Scientist: The target is a bacterial polymerase beta nucleotidyltransferase domain-containing protein.

Target sequence: MNDAAIREYHARRDRELRQEREALRLEVLESAREAIRRSAPLFPAIRAVYLFGSLLKPERFRPDSDVDVAIDCDDIEVETPFCRKLEEALERDVDLRPRIGAVARAVEQGGELCHEREIPGP

Starting minibinder sequence: MKSEYEEILEKIARDFVKKNGADPSLVAEFLEVADKFLEENGLEIDDPDYKYLYRAYYELFKRLIKSQ

Here is the predicted structure of the unmutated complex.
Amino acid sequence: MNDAAIREYHARRDRELRQEREALRLEVLESAREAIRRSAPLFPAIRAVYLFGSLLKPERFRPDSDVDVAIDCDDIEVETPFCRKLEEALERDVDLRPRIGAVARAVEQGGELCHEREIPGP
Amino acid sequence: MKSEYEEILEKIARDFVKKNGADPSLVAEFLEVADKFLEENGLEIDDPDYKYLYRAYYELFKRLIKSQ
């Protein structure tokens, strides 16, 4: 087996692995959108929920990646039960953080709004 | 390194609360201190070490709020 054949074999294998990871990313992304849309309204204190991080970046999500979620919330006690619901739905670790500081900047650079509470009328 | 950063952040958290009180309305200011520290020490928000340290720091704040 010559060196060119060996390099071509590895290049093909690498391309196939990237394609598999990209398919996983898109599947998890759709599942995360759905889980947030179903679960966030159960917690009235949640004002908004965003996805960010590697889940939204082509070819950046790995099989062992958690899902990065940013939240605007009026009651910090809501964060843990909401995070637990998302982890149950996704069967994957979720890193839920308030949209503050570094997280807010990451969301501004490439976040996706997934839920926004309707403001009650006067 | 991990235990050293955790000790420093714990002191930062307790000093913040000593100065300002365990006030939930200050959560943004409280968290931004940790973000600055972690970023100045070369960690990125996607780094597992960043996530662990941030979570420990935030959980400490929540415990201090409850102890009032």

All structures here, and all verdicts on whether a mutation strengthens, weakens or maintains binding, are computed rather than measured.

The first variant is K51->Y. In the binder's third helix, K51 forms salt bridges with target D66 and D68 and lies against the similarly charged R97. What happens?

Colleague: Predicted affinity falls sharply. The tyrosine rests on target D95 and R97, but the lysine's salt bridges vanish, as does the one from binder R55 to target D95. A neutral ring probably cannot satisfy this cluster of aspartates.

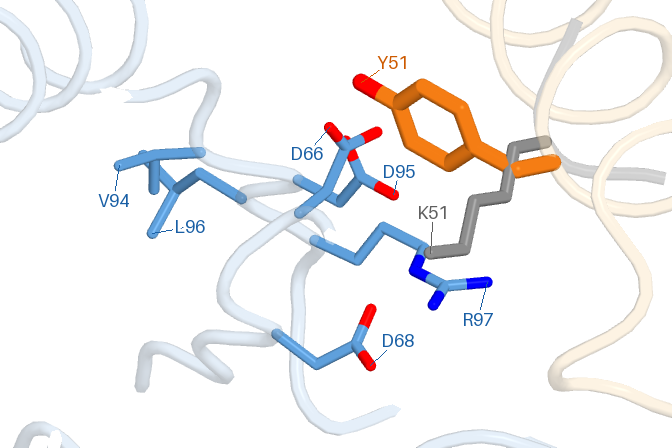
K51->Y near target D66, D68, D95 and R97, with the old side chain gray, the new one orange and target residues blue. Only one of the repeated predictions is pictured each time, with dashes for its possible hydrogen bonds; the description keeps to bonds found in a majority of the models.

Scientist: What about E32->Q, in the second helix, where the glutamate touches target I100?

Colleague: Predicted affinity holds steady. Glutamine makes the same contact, which apparently needs no charge. The starting sequence remains the working design.

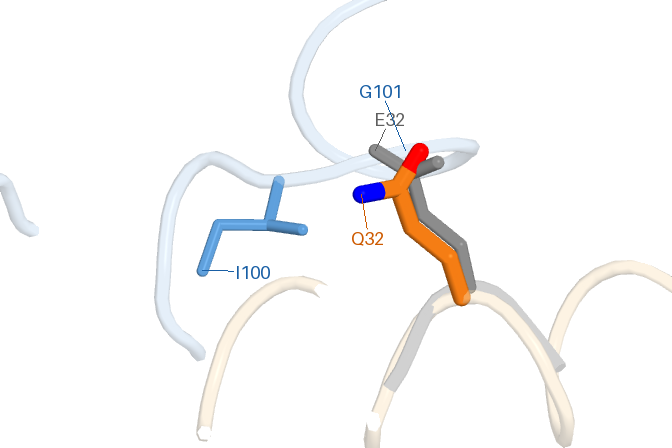
E32->Q beside target I100 and G101.

Scientist: Next is L31->F/E32->L/R55->Y. Binder L31 sits against target P98 and I100, E32 touches I100, and R55 pairs with target D95.

Colleague: This variant is predicted to bind much more weakly and cannot be placed reliably on the target. Losing arginine's charge or crowding position 31 could contribute, but the mutations cannot be separated.

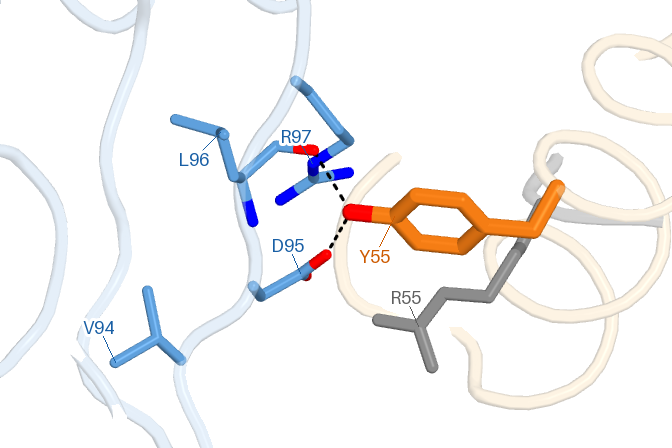
R55->Y with target D95, L96 and R97.

Scientist: And E7->K/Y50->F/Q68->N? Binder E7, in the first helix, and Q68, at the tail, have no lasting target contact, while Y50 grazes target R97 and A102.

Colleague: Predicted affinity drops steeply. F50 grazes the same residues, the other two stay clear, and binder D35 and K51 even gain salt bridges. The contacts do not explain the loss.

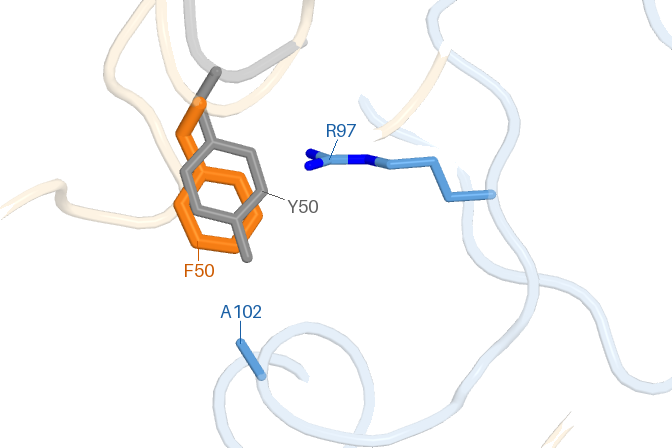
Y50->F near target R97 and A102.

Scientist: Now I45->L/D46->L/Y54->W. In the binder's loop, I45 touches target A102 and hydrogen-bonds through its backbone to R97, while D46 has no steady partner. Binder Y54 lies against target R97.

Colleague: It is predicted to bind more tightly and becomes the working design. L45 loses the hydrogen bond but nestles against target R97, A102 and V103. L46 skims the target around G53 and D68, and W54 covers R97 and P98. Binder R55 gains a hydrogen bond to the target's L96 backbone, though binder L31 leaves P98 and E32 leaves I100. Broader nonpolar contact may help, as may removing an acid near target D68, but no single mutation can take the credit.

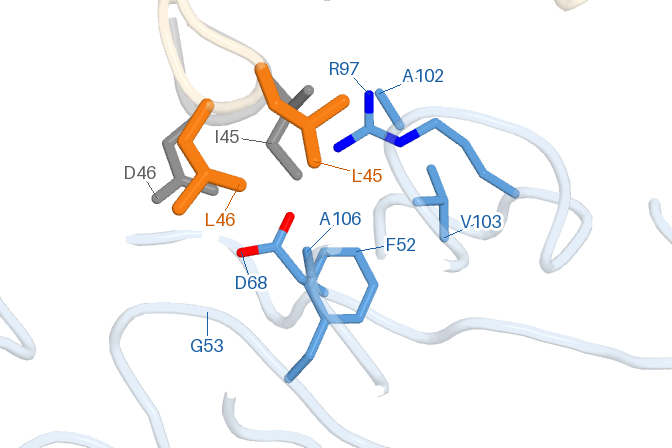
I45->L/D46->L among target F52, G53, D68, R97, A102 and V103.

Scientist: What does K51->A do? In this design the lysine pairs with target D66, D68 and D95.

Colleague: Predicted affinity falls. Alanine only brushes target D95 and forms no salt bridges. Since a small neutral residue also fares poorly, the positive charge itself seems to matter.

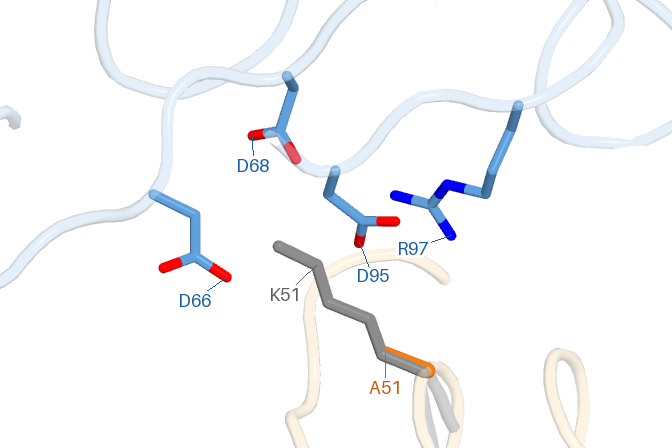
K51->A with target D66, D68, D95 and R97.

Scientist: Consider L45->I/W54->Y/K62->R. Binder L45 contacts target R97, A102 and V103, W54 covers R97 and P98, and K62 touches I76.

Colleague: Predicted binding is about the same, so the working design stays. I45 regains its backbone hydrogen bond and touches target A102 and A106, Y54 contacts only R97, and R62 pairs with target E79. Keeping L46 while reverting the other two hints that it contributed to the earlier gain, although R62 could be compensating.

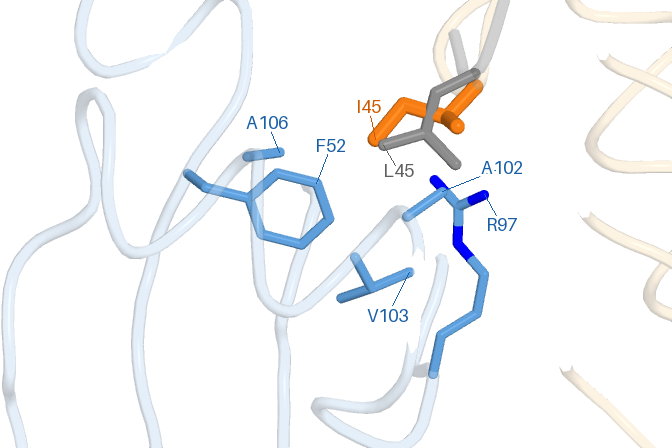
L45->I near target R97, A102, V103 and A106.

Scientist: How about L31->W/Y50->W/R55->F? Binder L31 touches target I100, Y50 skims R97 and A102, and R55 engages D95 and the L96 backbone.

Colleague: Predicted affinity falls a long way, and no dependable bound arrangement emerges. Phenylalanine cannot make arginine's polar bonds, and the tryptophans may be too bulky, though the blame cannot be apportioned.

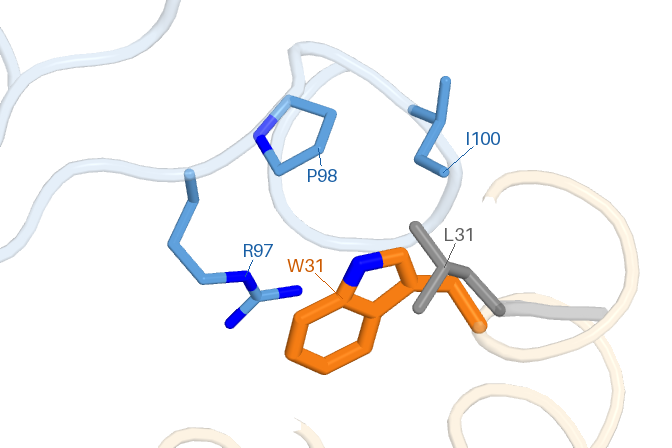
L31->W with target R97, P98 and I100.

Scientist: And L31->I alone, at that same contact with target I100?

Colleague: Predicted affinity rises, making this the working design. Isoleucine reaches both P98 and I100 on the target. It is the same size as leucine but branches nearer the backbone, which probably fits this nonpolar patch better.

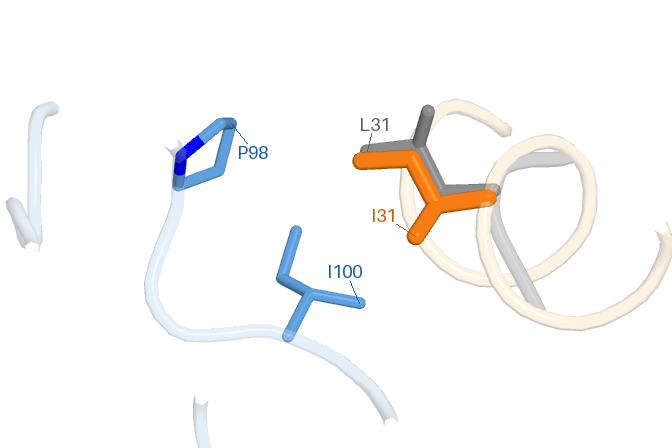
L31->I beside target P98 and I100.

Scientist: Then I31->K/E39->D/Y58->F. Binder I31 rests on target P98 and I100, and E39 pairs with R105. Binder Y58 lies against target I76, E79 and P98, hydrogen-bonding to E79.

Colleague: The variant is predicted to bind far more weakly, with its position on the target uncertain. It puts a charge at a nonpolar patch, shortens an acid and removes a bonding hydroxyl, any of which might hurt.

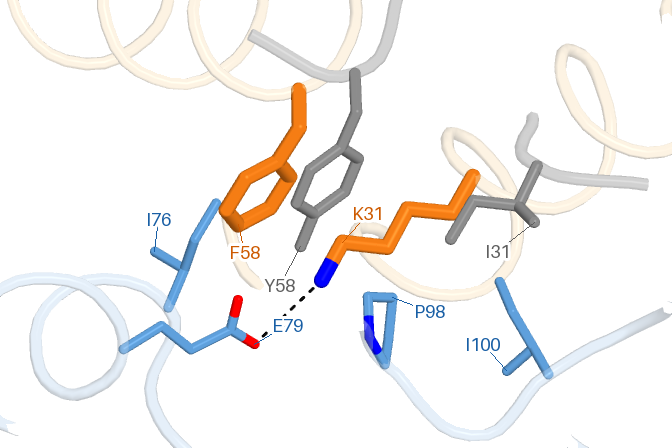
Y58->F and I31->K with target I76, E79, P98 and I100.

Scientist: What about R55->E, where the arginine bonds to target D95 and the L96 backbone?

Colleague: It is predicted to bind more weakly. Glutamate finds no stable partner, and although binder K51 picks up target D95, binder L46 loses contact with target G53. Losing the arginine's bonds is the likely cost, perhaps along with repulsion from D95.

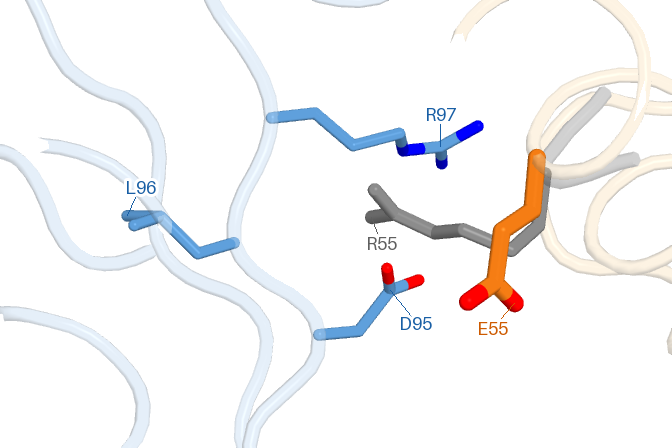
R55->E near target D95, L96 and R97.

Scientist: And K66->A? That binder lysine, late in the third helix, only just reaches target E77.

Colleague: Predicted affinity is essentially unchanged. Alanine loses the glancing contact, which presumably contributes little. The working design keeps lysine.

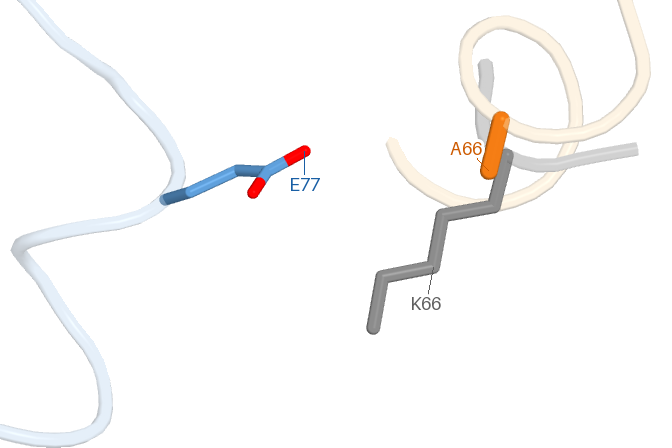
K66->A beside target E77.

Scientist: Next, V27->M/D35->N/K62->Q. Binder V27 brushes target I100, D35 touches A102 and hydrogen-bonds to its backbone, and K62 contacts I76 and pairs with E79.

Colleague: There is a large fall in predicted affinity. M27 grazes target I76 and I100, N35 loses the hydrogen bond, and Q62 keeps I76 but loses the salt bridge. Binder I31 also slips off target P98. The missing polar bonds are plausible causes, but neither is isolated.

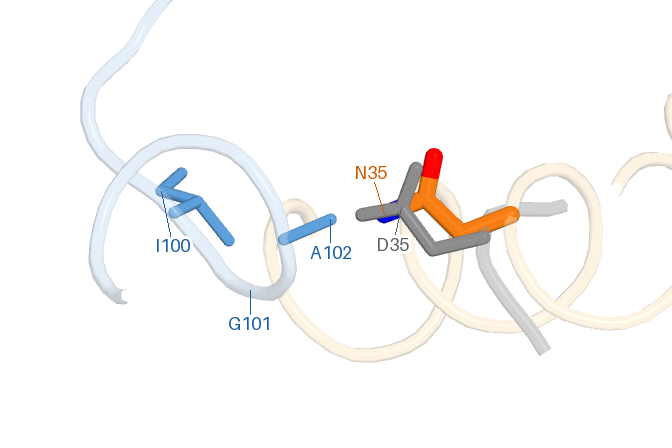
D35->N with target I100, G101 and A102.

Scientist: What of D35->N/L45->K/L46->Y? Binder D35 bonds to target A102, L45 contacts R97, A102 and V103, and L46 rests on G53.

Colleague: Much weaker binding is predicted, without a trustworthy placement. Lysine would bring a positive charge beside target R97, tyrosine may crowd the loop, and asparagine may again miss the backbone bond. These remain guesses.

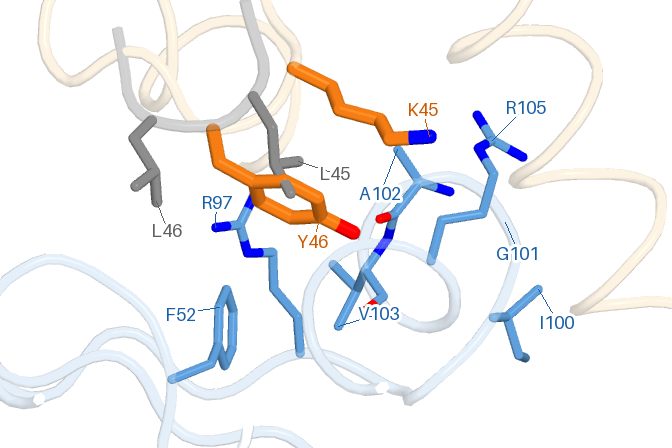
L45->K/L46->Y laid onto the working design's pose, near target F52, R97, A102 and V103.

Scientist: How does E39->Q fare, given the glutamate's salt bridge with target R105?

Colleague: Predicted affinity stays about level, and the working design is retained. Glutamine only skims target A102 and R105, and binder I31 leaves target P98. However, binder E32 now pairs with R105, so another acid may be standing in.

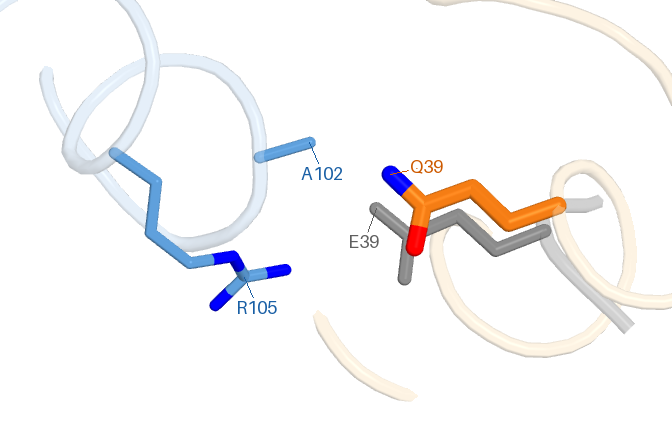
E39->Q near target A102 and R105.

Scientist: And K51->F, replacing the lysine that pairs with target D66 and D68?

Colleague: This variant is predicted to bind much more weakly. The ring lies on target D95 and R97, the lysine's salt bridges go, and binder R55 loses its bridge to D95, just as with tyrosine. That extra disruption may explain why both rings cost more than alanine.

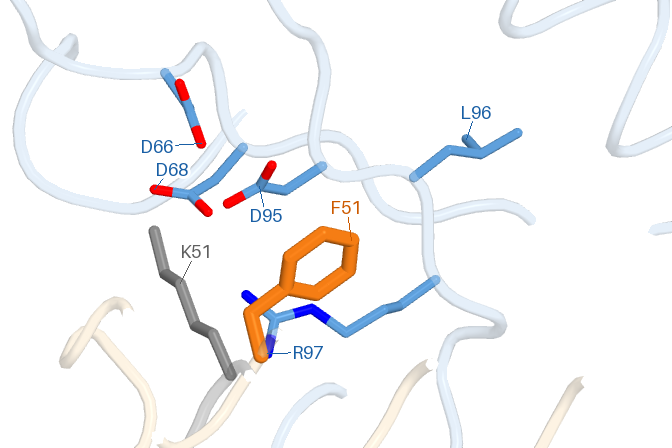
K51->F with target D66, D68, D95 and R97.

Scientist: Now V27->I/E39->S/L45->E. Binder V27 grazes target I100, E39 pairs with R105, and L45 sits against R97, A102 and V103.

Colleague: Predicted affinity falls steeply. I27 touches target I76, and S39 has no steady contact. E45 makes a backbone hydrogen bond to target R97 and touches A102 and A106, but not V103. Binder I31 loses target P98, and Y58 loses I76. Since position 39 tolerates glutamine, an acid at the nonpolar site around 45 is a reasonable suspect, though unproven.

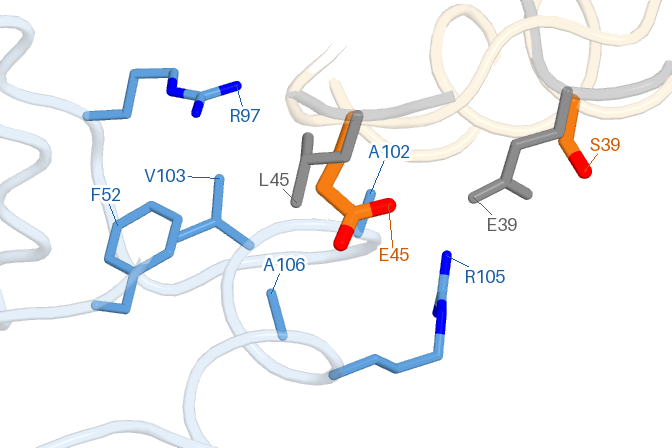
L45->E/E39->S with target R97, A102, V103, R105 and A106.

Scientist: What happens with R55->S, at the arginine that engages target D95 and the L96 backbone?

Colleague: Weaker binding is predicted. Serine makes no lasting contact, and binder K51 again picks up target D95. With a neutral residue also falling short, the loss probably reflects the missing arginine bonds more than repulsion.

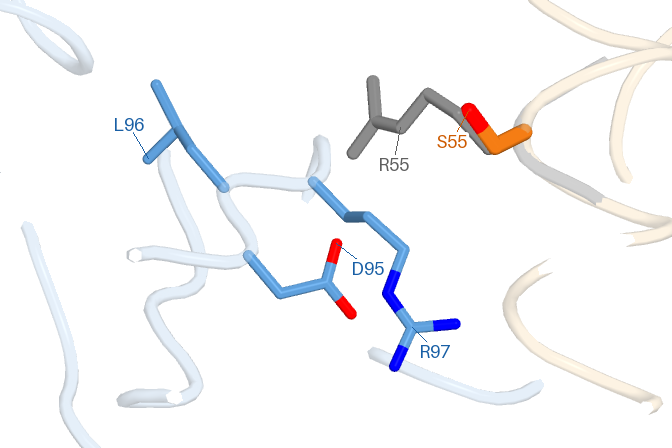
R55->S near target D95, L96 and R97.

Scientist: Which design comes out best overall?

Colleague: The one carrying L31->I/I45->L/D46->L/Y54->W. It is predicted to bind much more tightly than the start, with a confidently modelled interface.

Its sequence is: MKSEYEEILEKIARDFVKKNGADPSLVAEFIEVADKFLEENGLELLDPDYKYLWRAYYELFKRLIKSQ

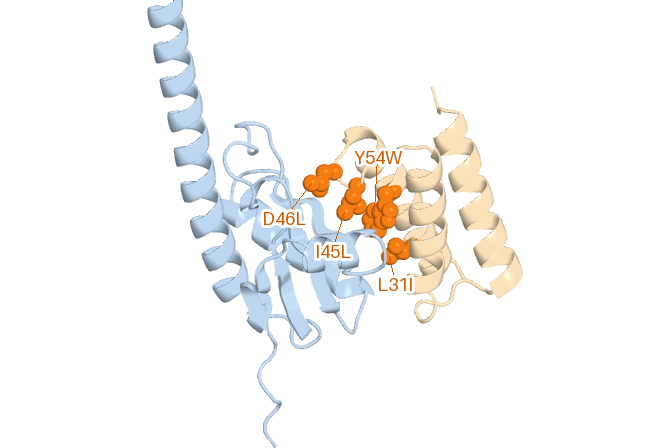
The whole final complex, with the target pale blue, the binder pale orange and side chains that differ from the start as orange spheres.

Scientist: So what does this target want from a binder?

Colleague: The predictions favor long, positive side chains facing its aspartates: binder K51 for target D66 and D68, and binder R55 for target D95 and the L96 backbone. Beside these, they favor nonpolar contact, with isoleucine at binder 31 against target P98 and I100. Leucines at binder 45 and 46 and tryptophan at 54 help as a group, covering target G53, R97, P98, A102 and V103.

Binder D35, Y58 and K62 supply polar bonds to the target's A102 backbone and E79 and seem worth keeping, though they change only in combinations. Binder positions 32, 39 and 66 each tolerate the neutral replacement tried alone.

The predictions argue most clearly against giving up the positive charge at 51 or 55, especially for a ring at 51. More tentatively, they disfavor bulky rings at 31 and charged residues at 31 or 45.